# A minibinder for the helix and strand face of a clostridial ArsR regulator

The binder covered a surface made of one helix and the neighbouring strands and loops of an ArsR family transcriptional regulator from Clostridia. The helix offered serines and a histidine, the strands carried a small hydrophobic patch, and lysines and arginines were scattered across both.

Target sequence: MAKSEYTCDCTVIHQNVVDEVRDVMLTDYEYNRAAMFFKVLGEPTRFKIIWALSKREMCVCDIANLLNMTKSAVSHQLGSLRKADLVKFRRDGKTVYYSLADEHVEGMMHAGLEHVNE

Starting binder, 91 residues: NLEEEEVNMELVFAYMMDYLVEIEDRIGSEEKLKKILDYVDKAFKNSKTFKEMSKFIANFEKKIGLKELGKEFEEKMKEILEKVLKEEAEQ

A model of the two together, with the target as the first chain:
Amino acid sequence: MAKSEYTCDCTVIHQNVVDEVRDVMLTDYEYNRAAMFFKVLGEPTRFKIIWALSKREMCVCDIANLLNMTKSAVSHQLGSLRKADLVKFRRDGKTVYYSLADEHVEGMMHAGLEHVNE
Amino acid sequence: NLEEEEVNMELVFAYMMDYLVEIEDRIGSEEKLKKILDYVDKAFKNSKTFKEMSKFIANFEKKIGLKELGKEFEEKMKEILEKVLKEEAEQ
């Protein structure tokens, strides 16, 4: 049997630990999706929008007023958040209201804030 | 007469931004994106009907100065306007 091309130059490998962890690693697809989710949240303006929406659903005009931004700038940010599945919208007559996509978004946000305030 | 019908500008805004996000890498610069967003803000302030929006969109290439994207953007915006009006009629 041919030896693996890869060898670690460490003097000790705890192979039982490595094998145990290898058995529970995720797929590359899952790593990329999760990393993108956090990357989208990692921009301060988008974080502000998510924070506001965690309190109340809001229309673009009200978000723009709150953050002192143009409607198009807010709408563009909301589009990015929608592509990442962080927010959703619903129509009520002529008004479009945005809200968090689900409860997991709020939970992740609180976990991150809790961590940095420790 | 569809041309005189008011369009739901908030739905147009939402769908248009989905498209802008989709093509964002092709826009290539923050300055070009700001030009597009400024032009869009002006269109929404000055347009209420399908006809008014279509007229504003038809001059898009002249207003934003983007070569390859201007024509594609115009075609997509017309599709979005038609989609929104169709959805309004089905509501």

All structures and effects described here came from a structural model and remain plausible predictions, unverified by experiment.

At the start, binder helix 1 ran from the target's strand residues F89, R91 and V96 along the target helix, which presented residues from K71 to K83. Binder helix 2 met target S72 and H76, while the binder's two ends reached target R91 and K94. Each variant was made from, and compared with, the best design so far, called the parent sequence.

## Around target H76, F89 and S72

The first change, L33K, replaced a leucine in binder helix 2 that rested against target H76. The variant ranked about level with the parent sequence and was not kept. Lysine still lay against H76, so its long aliphatic stem probably stood in for leucine.

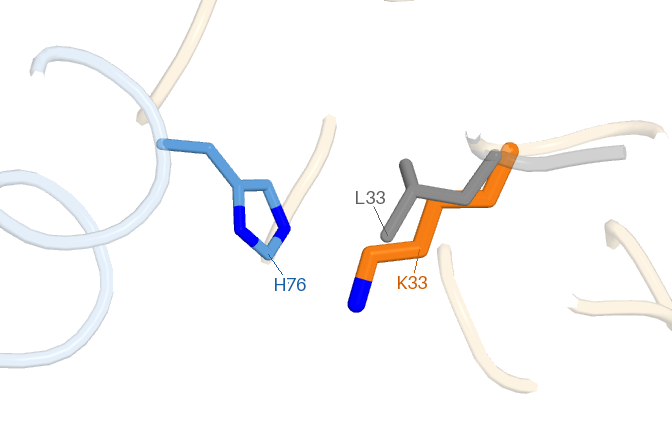
L33K beside target H76, with the old side chain in gray, the new one in orange and the target residue in blue. Dashes in these pictures mark polar contacts in a single prediction; the discussion ignores those that don't recur across predictions.

A14R put arginine in binder helix 1, where alanine had touched target F89. By the model, this variant was far less likely to bind, and alanine stayed. No reliable bound arrangement emerged, but a long, positive side chain may have been crowded and repelled near target R82.

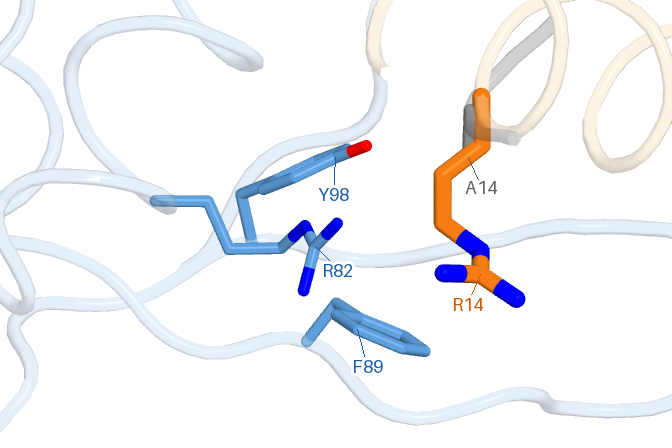
A14R with target R82, F89 and Y98.

A14E exchanged the same alanine, next to target F89, for glutamate. Predicted binding was essentially unchanged, and the parent sequence stood. Glutamate hydrogen-bonded to target S75 and Y98 and touched F89, V96 and Y98, while its backbone bonded to R82. Binder E10 gained a salt bridge to target K71 but lost its packing against T95 and V96, and binder V21 lost touch with target K83. The gains and losses may have cancelled.

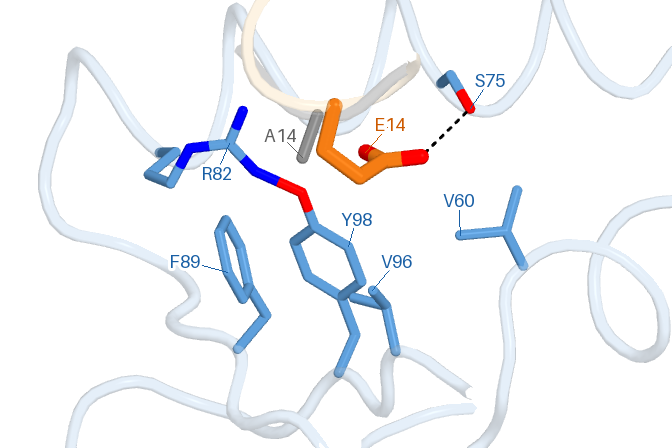
A14E among target S75, R82, F89, V96 and Y98.

L37S altered a helix 2 leucine that fitted against target S72 and H76 and hydrogen-bonded to S72 through its backbone. The variant ranked far worse and was dropped. The model could not place the binder with confidence, perhaps because a small polar residue left that stretch of the target helix uncovered.

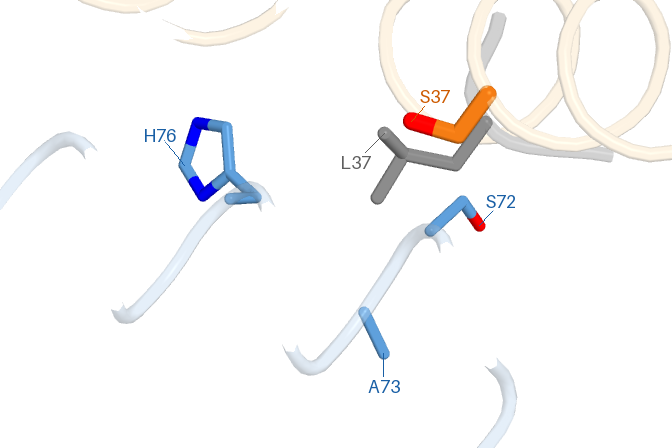
L37S with target S72, A73 and H76.

L37A substituted alanine for that same leucine over target S72 and H76. It underperformed badly in silico, and leucine was retained. Again the model found no dependable complex. Since alanine is nonpolar, the two results suggested that leucine's bulk mattered, whether for the interface or for the binder's own fold.

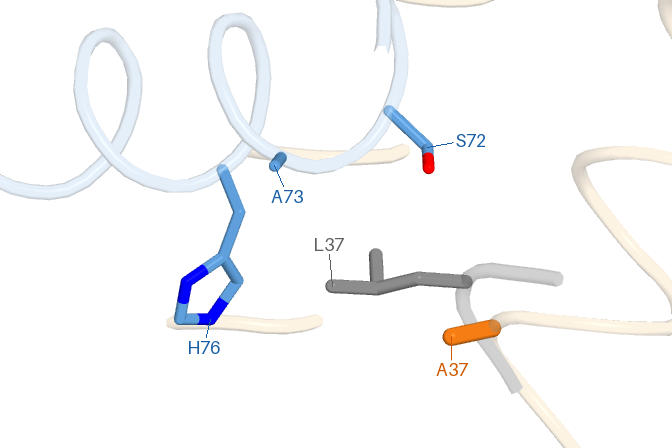
L37A with target S72, A73 and H76.

## The target's K94 loop and the helix near S75

N8S and F13S were made together. Binder N8, in the loop before helix 1, had only grazed target R91, G93 and K94, while F13 in helix 1 had lain across target K71, S72 and S75. The variant ranked better and became the parent sequence. S8 nestled against target K94 and hydrogen-bonded to its backbone, and S13 hydrogen-bonded to target S75. K94 also gained a bond from the backbone of binder E6 and a salt bridge with binder E88. Small hydroxyl side chains plausibly suited these polar spots, though neither change could be credited alone.

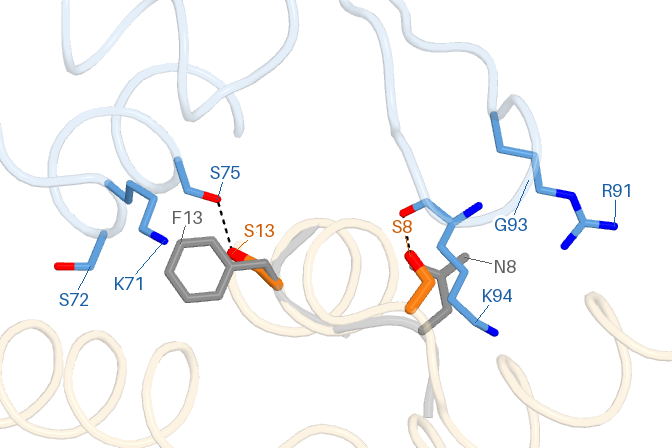
N8S and F13S with target K71, S72, S75, R91, G93 and K94.

The next variant combined S8W, at the serine bonded to target K94, with M17N, at a helix 1 methionine spanning target S72, S75 and H76. Predicted binding was much weaker, and both changes were discarded. The binder's placement was too uncertain to assign contacts. Tryptophan may have crowded the loop, asparagine may have lacked methionine's nonpolar reach, or both.

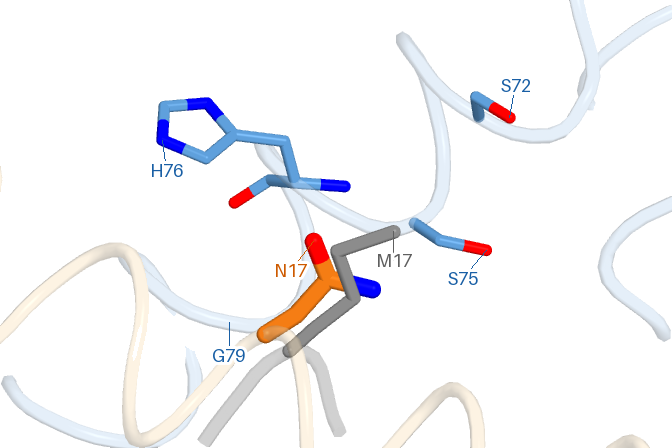
M17N with target S72, S75, H76 and G79.

D38S removed a helix 2 aspartate that had no consistent contact with the target. The ranking hardly moved, so aspartate stayed. Serine found no lasting partner either, as expected for a position outside the interface.

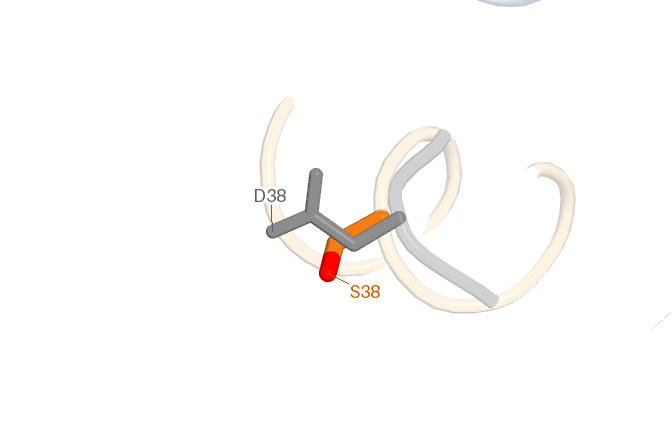
D38S, with no target residue near enough to be drawn.

S8E, made alone, replaced the serine that held the backbone of target K94. By the model, the variant was much less likely to bind, and it was set aside. Glutamate still touched K94, but the hydrogen bond disappeared, as did the bonds from binder E6 and E88 to that lysine. A close fit to the loop apparently mattered more here than an opposite charge.

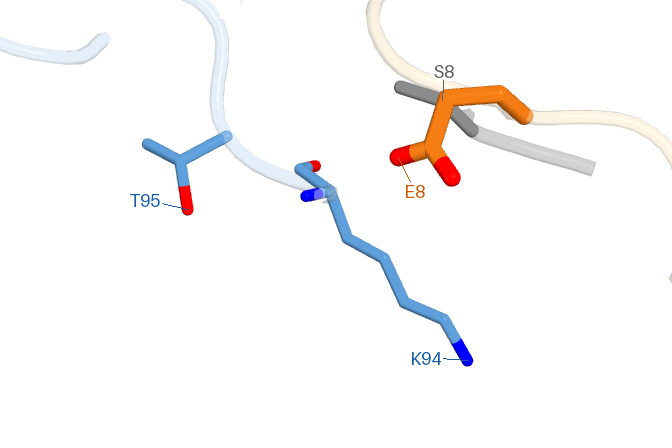
S8E beside target K94 and T95.

S8Q and M17Q placed glutamines at the serine facing target K94 and the methionine covering target S72, S75 and H76. The pair ranked far below the parent sequence and was not carried forward. No trustworthy complex was predicted. The result fitted a need for a small residue at position 8 or a hydrophobic one at 17, without separating the two.

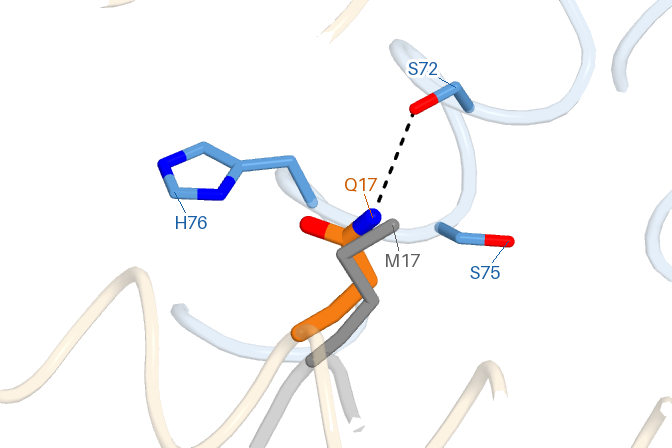
M17Q with target S72, S75 and H76.

## The target strand at T95 and V96

E10D shortened a helix 1 glutamate that lay against target T95 and V96 and hydrogen-bonded to the V96 backbone. The variant outperformed the parent sequence in silico and replaced it. Aspartate made the same contacts, so these did not explain the gain. Possibly the shorter side chain gave up less flexibility in forming the same bond.

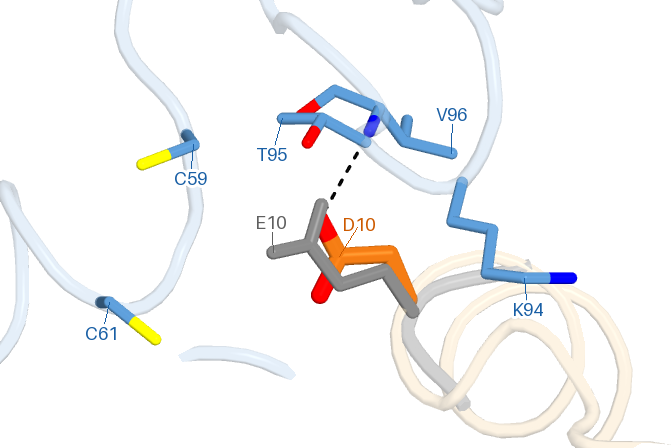
E10D with target C59, C61, K94, T95 and V96.

## Target K71, S72 and the margins of the interface

V40L enlarged a helix 2 valine that only brushed target S72. Predicted binding was stronger, and the change joined the parent sequence. Leucine itself still made only glancing contact with S72. Nearby, the backbone of binder D41 gained a hydrogen bond to S72, the backbone of binder L37 lost one, and binder L33 left target H76. The benefit may therefore have been indirect, through a small shift in how helix 2 sat.

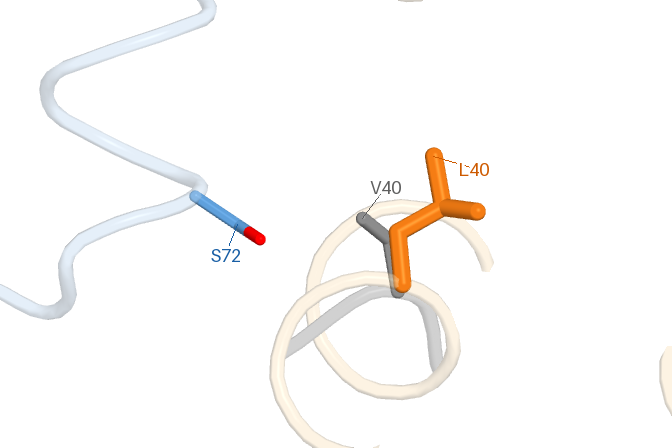
V40L near target S72.

K45E reversed the charge of a helix 2 lysine that had no persistent target partner. The variant performed about equally in silico and was not adopted. Glutamate did meet target K71 in a salt bridge, while binder E88 lost its packing against target R91. An ion pair at the rim may have added little because water competes for both charges.

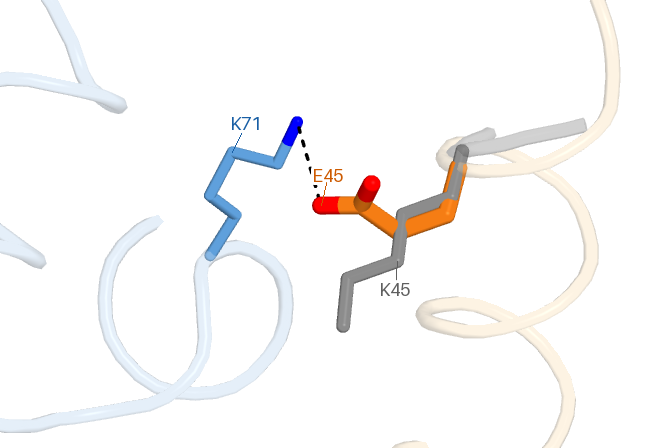
K45E beside target K71.

V12A trimmed a helix 1 valine that made no regular contact with the target. By the model, binding was about as likely as before, and valine remained. Alanine also stayed out of the interface. Binder L33 returned to target H76 and binder E87 replaced E88 as the partner of target R91, apparently an even trade.

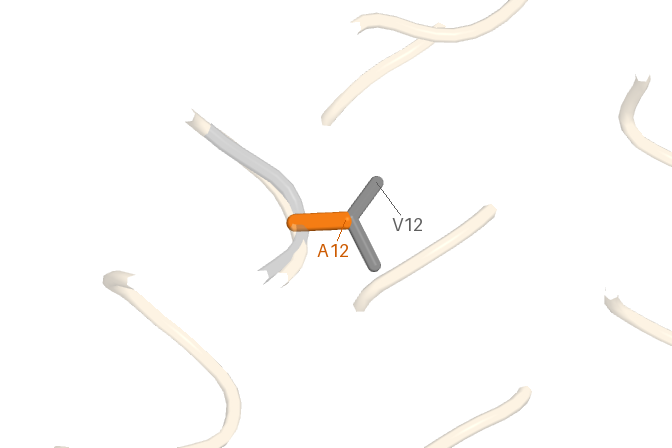
V12A, with no target residue close enough to show.

## The F89 patch and its basic neighbours

A14K and V21D changed two helix 1 residues, the alanine against target F89 and a valine seated on target G79, S80 and K83. The variant ranked far worse, and neither change was kept. K14 touched F89 and R82 and bonded to R82 through its backbone, but brought its positive charge close to that arginine. D21 traded valine's packing for a salt bridge to K83. Binder L11, L20 and E88 also lost packing against target F89, H76 and R91, respectively. Repulsion at position 14 would agree with the arginine and glutamate variants, although losing V21 could also have contributed.

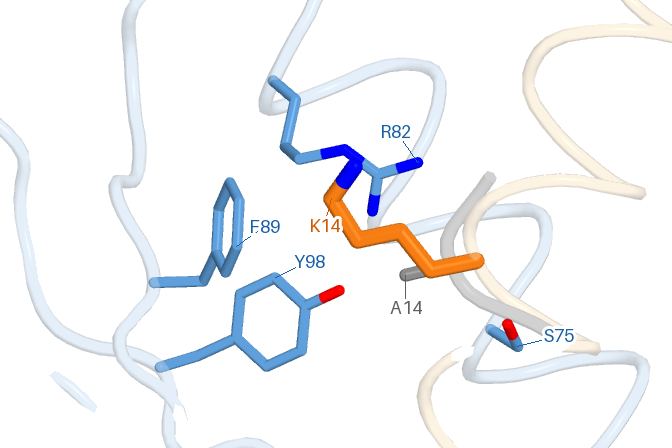
A14K with target S75, R82, F89 and Y98.

L11E was paired with L40V. Binder L11 in helix 1 had sat among target F89, R91 and V96, while L40 had lightly touched target S72. Predicted binding was far weaker, so both leucines stayed. E11 formed a salt bridge with R91 but gave up the hydrophobic packing, and binder Y15 now touched F89. The helix 2 contact shifts seen with V40L were reversed, and binder L20 and E88 lost packing against target H76 and R91. Undoing V40L probably explained part of the decline, and placing a charge on the nonpolar patch may have added to it.

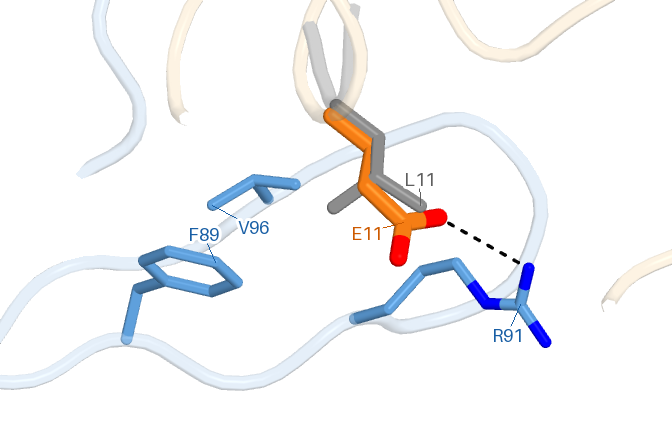
L11E with target F89, R91 and V96.

## The start of the target helix

D41T replaced a helix 2 aspartate that touched target T70 and S72, hydrogen-bonded to the backbone of K71 and S72, and bonded to S72 through its own backbone. The variant underperformed in silico, and aspartate was retained. Threonine still formed hydrogen bonds with S72, but lost the packing and the bonds to the target backbone. A carboxylate was probably the better cap for the exposed amide groups at the start of a helix.

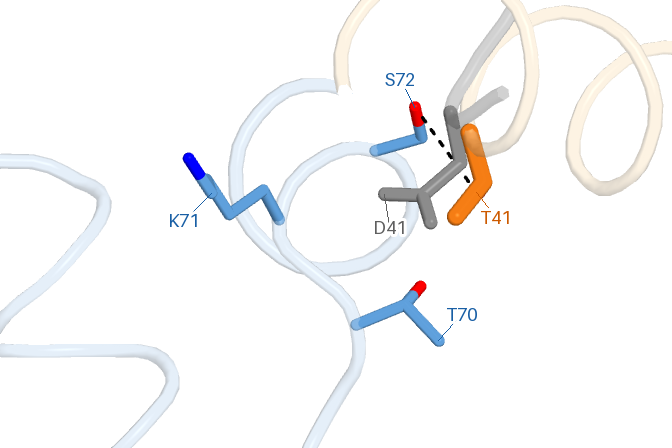
D41T with target T70, K71 and S72.

## The whole interface

The best design carried N8S, E10D, F13S and V40L. It ranked far better than the starting binder, and its interface was predicted with confidence.

Final sequence: NLEEEEVSMDLVSAYMMDYLVEIEDRIGSEEKLKKILDYLDKAFKNSKTFKEMSKFIANFEKKIGLKELGKEFEEKMKEILEKVLKEEAEQ

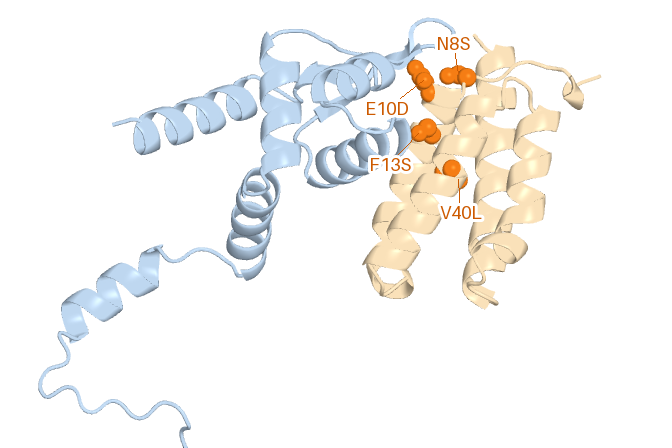
The final complex, with the target in pale blue, the binder in pale orange and the side chains that differ from the start as orange spheres.

The predictions favored short polar side chains that reached the target's backbone: binder S8 at target K94, D10 at V96, and D41 at K71 and S72. Binder S13 at target S75 belonged to the favored design too, though it was introduced only together with S8. Binder D18, E24 and E88 supplied further polar contacts but were never varied.

Between these anchors, the model preferred nonpolar bulk, most clearly binder L37 over target S72 and H76, with leucine ahead of valine at position 40. Binder L11 on the F89 patch, and M17 and V21 along the target helix, also appeared worth keeping hydrophobic, although that evidence came only from paired changes. Position 14 accepted alanine or glutamate.

The predictions argued against shrinking binder position 37, lengthening position 8, giving up the carboxylate at 41, or putting a positive charge at 14 near target R82. Despite the target's many basic residues, no variant that added an acidic side chain where there had been none ranked better, even when it formed a salt bridge.